Client: The target is a bacterial thioesterase domain-containing protein: MSEHKPPTHEDVIEYLRDIEPRTVHQTLGLRITRFAAEGCVVETEVDARLFQHAGIVHGGIYALMAESAASTAAAFAVDVSQFRVAGQEISCSHVRPATGGSLRAEARLIHRGKSSLVYLADVENDGKLVSTCRITMAVRPLAG

The starting minibinder is: RRRRRRRDDDDDDDDEEELEELEEAYEQLEKMIAKLLRAIAGTSNPRVQPQLLAQLYFYAYVFPQAADLIERLRRQ

Consultant: All structures and binding outcomes here are computed, not measured.

Client: How do the binder swaps L53→R and E71→S alter recognition of the target?

Consultant: Predicted recognition is about unchanged. The pose shifts, and the swapped positions lose their contacts with target P7 and H9. Binder L37 now meets P7, perhaps compensating. The starting design remains the template, our best so far.

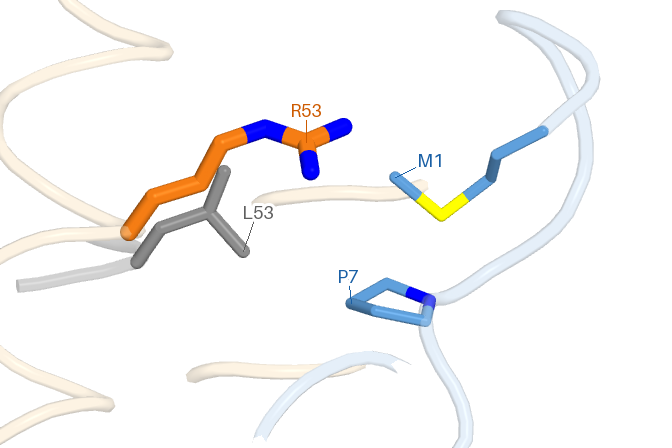
L53→R near target M1 and P7, with the old side chain gray, the new one orange and target residues blue. These views use one predicted model apiece and draw its polar contacts as dashes; the text goes by what most predictions agree on, which may be fewer bonds.

Client: Can I40→N, Y61→Q and F63→S be regarded as beneficial?

Consultant: No, they are predicted to be highly detrimental, leaving no reliable docking position. In the template, I40 is peripheral, but Y61 lies against target L16, E20 and T23, and F63 against target F35 and F76. Losing so much nonpolar surface together may explain it.

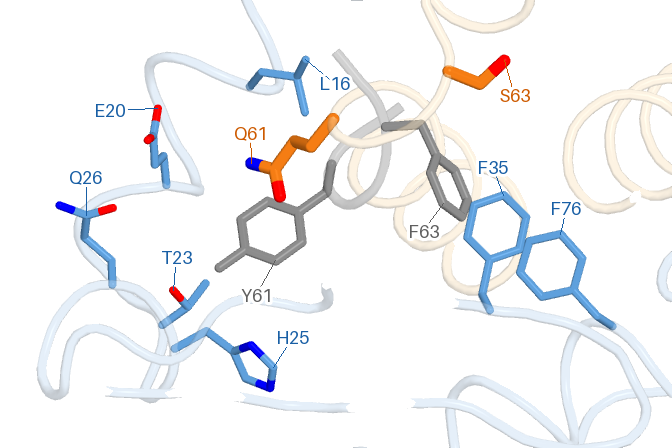
Y61→Q and F63→S, laid onto the earlier pose, near target L16, E20, T23, F35 and F76.

Client: Are V48→R, Y59→I and Q65→E likely to make the binder stickier?

Consultant: Yes, it is predicted to be far stickier, and this becomes the template. V48, in the second helix, only grazed the target. Arginine's long, hydrogen-donating side chain bonds to target Q82 and the backbone of S81 and A143. In the shifted pose, I59 gives up tyrosine's bond to target A75, and E65 has no steady partner. Arginine seems the likeliest contributor, though it isn't tested alone.

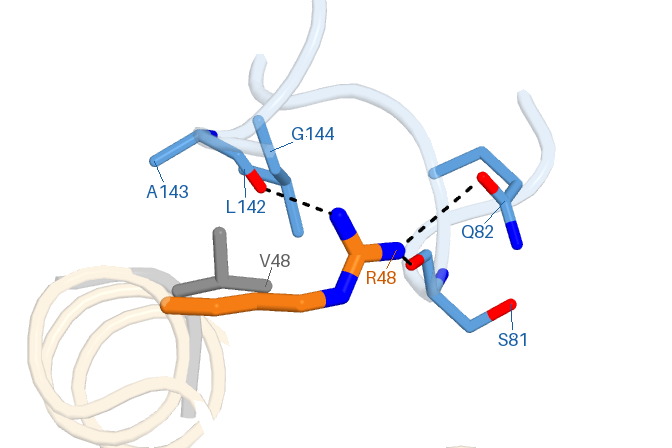
V48→R beside target S81, Q82, L142 and A143.

Client: Is the variant with R48→W and Q49→H worth synthesizing for tighter binding?

Consultant: No, it is predicted to bind worse. Tryptophan still rests against target L142 but loses arginine's hydrogen bonds, while H49 drops glutamine's contacts with target H4 and P6. Bulk apparently cannot replace those polar links.

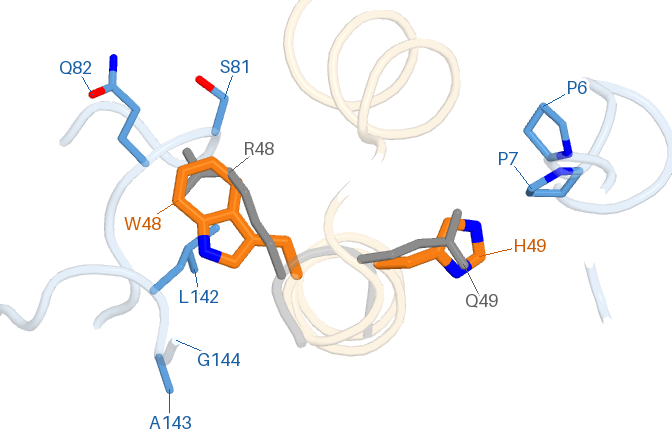
R48→W and Q49→H near target P6, S81, Q82, L142 and A143.

Client: Claim: Y57→H with V62→T binds better than the template. Agree or disagree?

Consultant: Disagree; its predicted binding is worse. Position 57 leaves target Y15 and L16 for I19, and position 62 keeps target I32 but loses H25. Threonine puts a hydroxyl against a greasy surface, which may be costly.

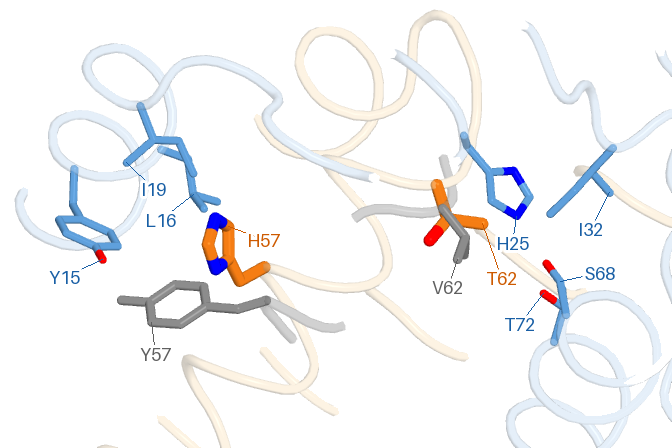
Y57→H and V62→T among target Y15, L16, I19, H25 and I32.

Client: Does P64→L help or hurt?

Consultant: It helps in the prediction and joins the template. Proline sat against target E20; after a pose shift, leucine nestles against nonpolar target I13 and L16. It also restores a backbone amide hydrogen within the second helix, so both fit and helix regularity may benefit.

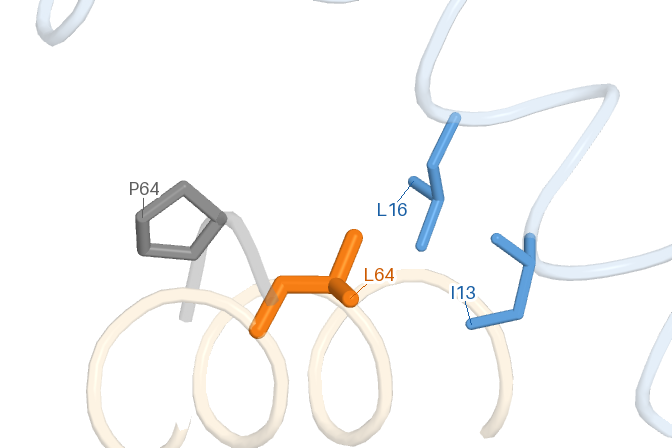
P64→L beside target I13 and L16, with the old binder laid onto the new pose.

Client: How do M32→Y, A41→Y and N45→S alter recognition?

Consultant: Predicted recognition worsens. In the first helix, Y32 keeps target V80 and bonds to the backbone of V78, but loses methionine's contact with target F76. Y41 still touches target P6, and loop position 45 contributes little either way. Flexible methionine may fit better than a rigid ring, though the swaps can't be separated.

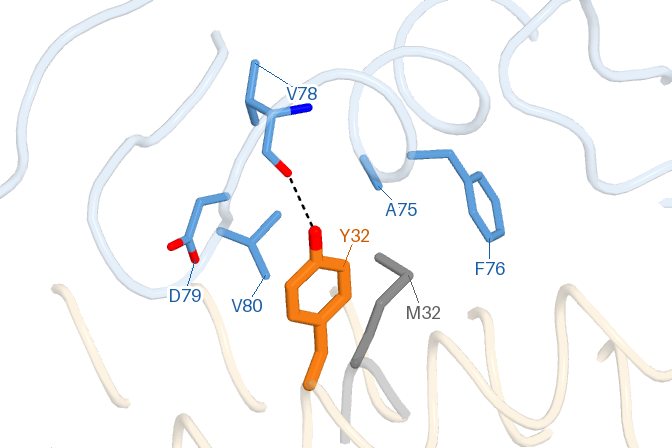
M32→Y beside target F76, V78 and V80.

Client: Can Q55→N with Y61→G be regarded as beneficial?

Consultant: Yes, the pair is predicted to be beneficial and is carried forward. The shorter asparagine keeps the bonds to the backbone of target V80 and F83. Glycine surrenders tyrosine's bond to target H25, but binder E65 takes it over, and binder A60 meets target L16. Removing the ring may make room for its neighbours.

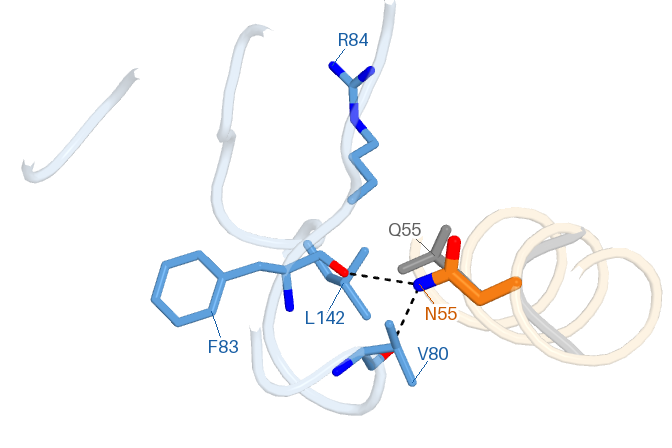
Q55→N beside target V80, F83 and R84.

Client: Are L53→F, L56→P and V62→T likely to make it stickier?

Consultant: No, it is predicted to be far less sticky, with no dependable bound arrangement. In the template, L53 touches target P7, L56 meets V12, and V62 sits among I32, F35 and T72. Proline could disrupt this helix, and T62 again adds polarity to a largely nonpolar patch.

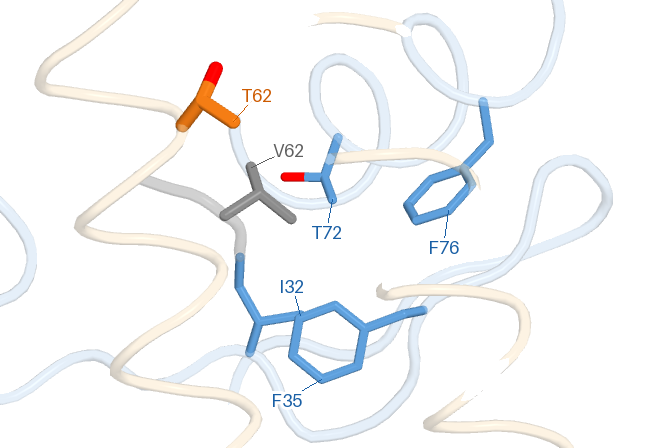
V62→T, laid onto the earlier pose, among target I32, F35, T72 and F76.

Client: Is K35→A worth synthesizing for tighter binding?

Consultant: Probably not; predicted binding looks unchanged, so the template stays. Alanine loses the salt bridge to target D79 and only brushes S81. That bridge seems dispensable, perhaps because water competes for both charges.

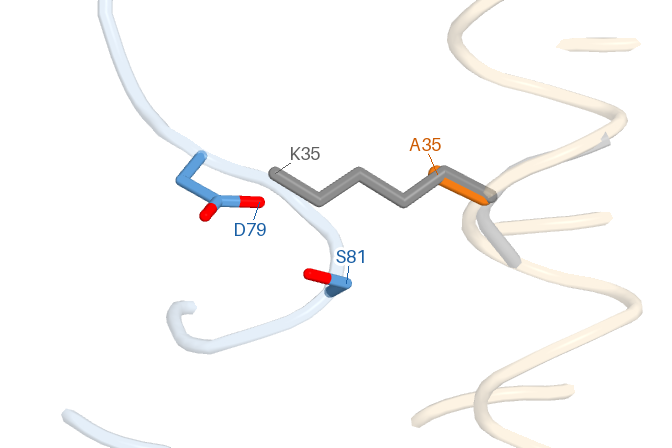
K35→A near target D79 and S81.

Client: Claim: L36→M, L37→E and R48→L make a better binder. Agree or disagree?

Consultant: Disagree; the modelled binding is worse. M36 preserves contact with target V80 and S81, and E37 trades target P7 for a bond to H9. L48 still touches target L142 but cannot make arginine's hydrogen bonds, a plausible cause.

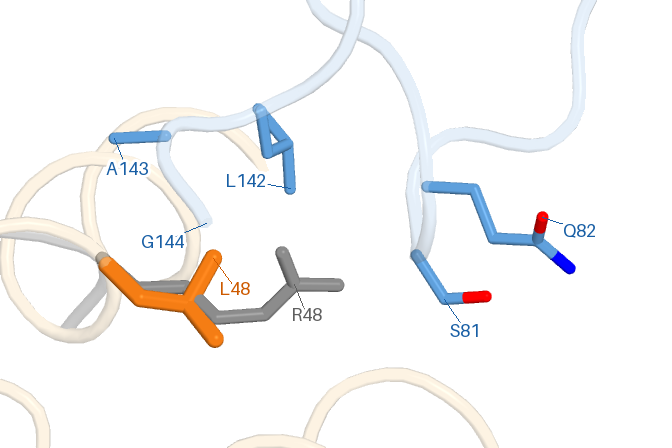
R48→L beside target S81, Q82, L142 and A143.

Client: Do L22→I, R48→H and A66→K help or hurt?

Consultant: They are predicted to hurt badly. Binder positions 22 and 66 both lose target F35, and histidine, shorter than arginine, makes none of its bonds. Binder E65 also lets go of target H25 and I32. Damage to separate patches may explain the size of the drop.

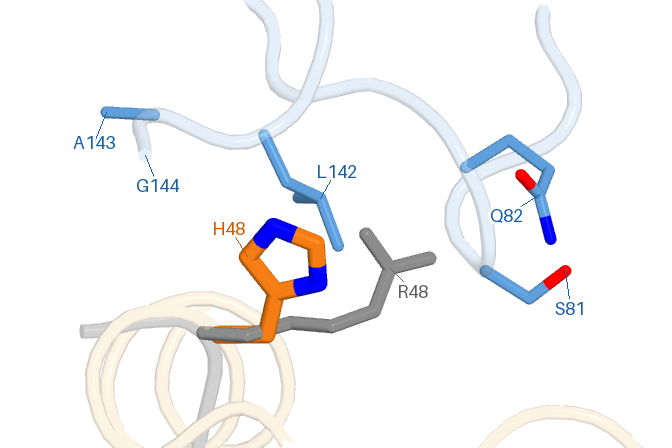
R48→H beside target S81, Q82, L142 and A143.

Client: How do Q51→E and Y57→D alter recognition?

Consultant: Predicted recognition is about the same, so neither is kept. E51 retains glutamine's contacts and adds a salt bridge to target R84, while D57 abandons target V12 and Y15. A gain may offset a loss, or neither may matter much.

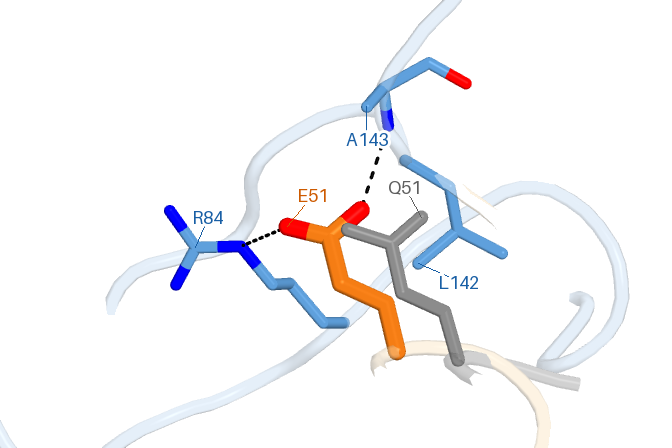
Q51→E beside target R84, L142 and A143.

Client: Can L36→Y with L52→E be regarded as beneficial?

Consultant: No, the predicted effect is strongly detrimental. Y36 still meets target V80 and S81, but E52 largely withdraws from target S81 and L142, and binder R48 loses its bond to target Q82. A charge probably suits this spot poorly, and tyrosine may crowd it.

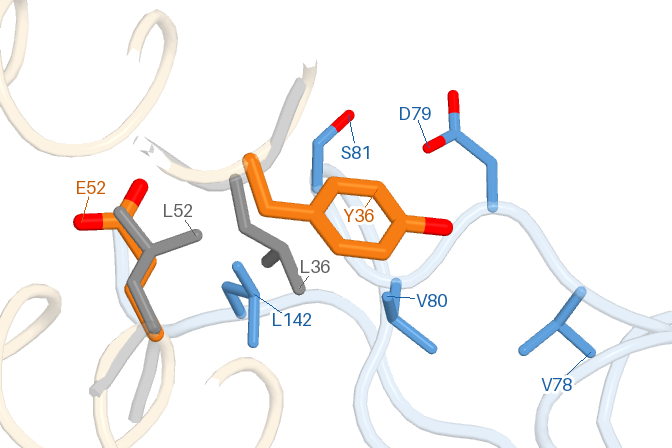
L36→Y and L52→E near target V80, S81 and L142.

Client: Are L52→A and E65→P likely to make it stickier?

Consultant: No, likely less sticky, by the prediction. Alanine scarcely reaches target L142 and loses S81. Proline keeps target F35 but forfeits glutamate's bonds to H25 and the I32 backbone, and may bend the helix. Either swap could be responsible.

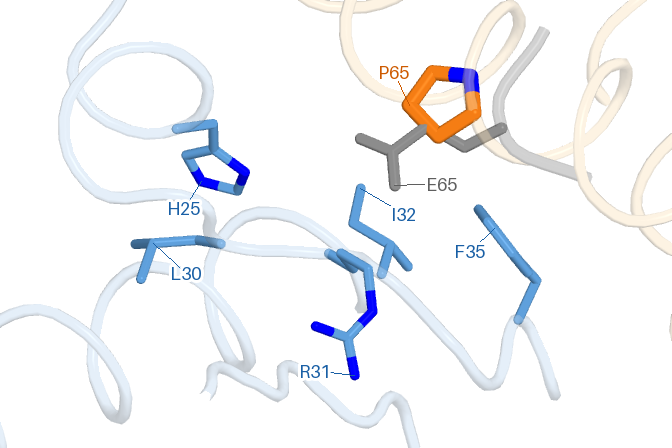
E65→P near target H25, I32 and F35.

Client: Is F58→Y worth synthesizing for tighter binding?

Consultant: Probably not; computed binding is about equal. The ring stays against target S71 and A75, and tyrosine adds a bond to the T72 backbone. That may only repay the cost of taking its hydroxyl out of water.

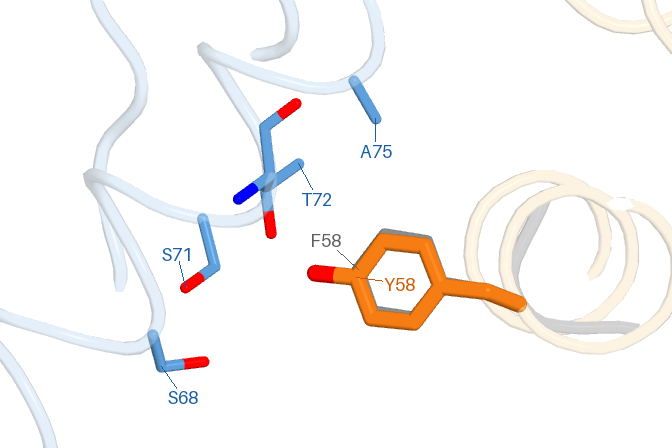
F58→Y beside target S71, T72 and A75.

Client: Which design is best overall?

Consultant: The template carrying V48→R, Q55→N, Y59→I, Y61→G, P64→L and Q65→E. It has a confidently modelled interface and is predicted to bind far better than the start: RRRRRRRDDDDDDDDEEELEELEEAYEQLEKMIAKLLRAIAGTSNPRRQPQLLANLYFIAGVFLEAADLIERLRRQ

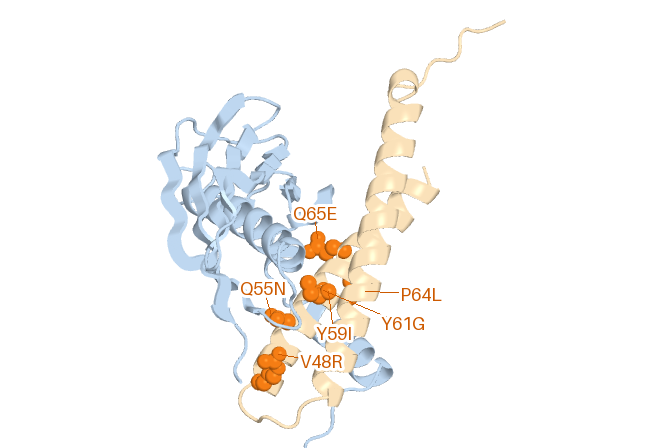
The final complex, with the target pale blue, the binder pale orange and the changed side chains as orange spheres.

Client: What does this target want from a binder?

Consultant: The predictions favor nonpolar coverage secured by well-placed hydrogen bonds. On the binder's second helix, that means leucine at 52 against target L142 and at 64 against L16, valine at 62 against I32 and F35, and an aromatic ring at 58 by A75. Binder L22 and A66 also cover target F35, while M32 and L36 cover V80. For polar links, they favor arginine at 48 for the target's S81, Q82 and A143, an amide at 55 for its V80 and F83 backbone, and glutamate at 65 for its H25 and I32.

They disfavor replacing R48, shrinking or charging L52, adding polarity at 62, and putting proline in the second helix, although most of that evidence comes from combined swaps. The salt bridge at 35 and an added hydroxyl at 58 make little predicted difference.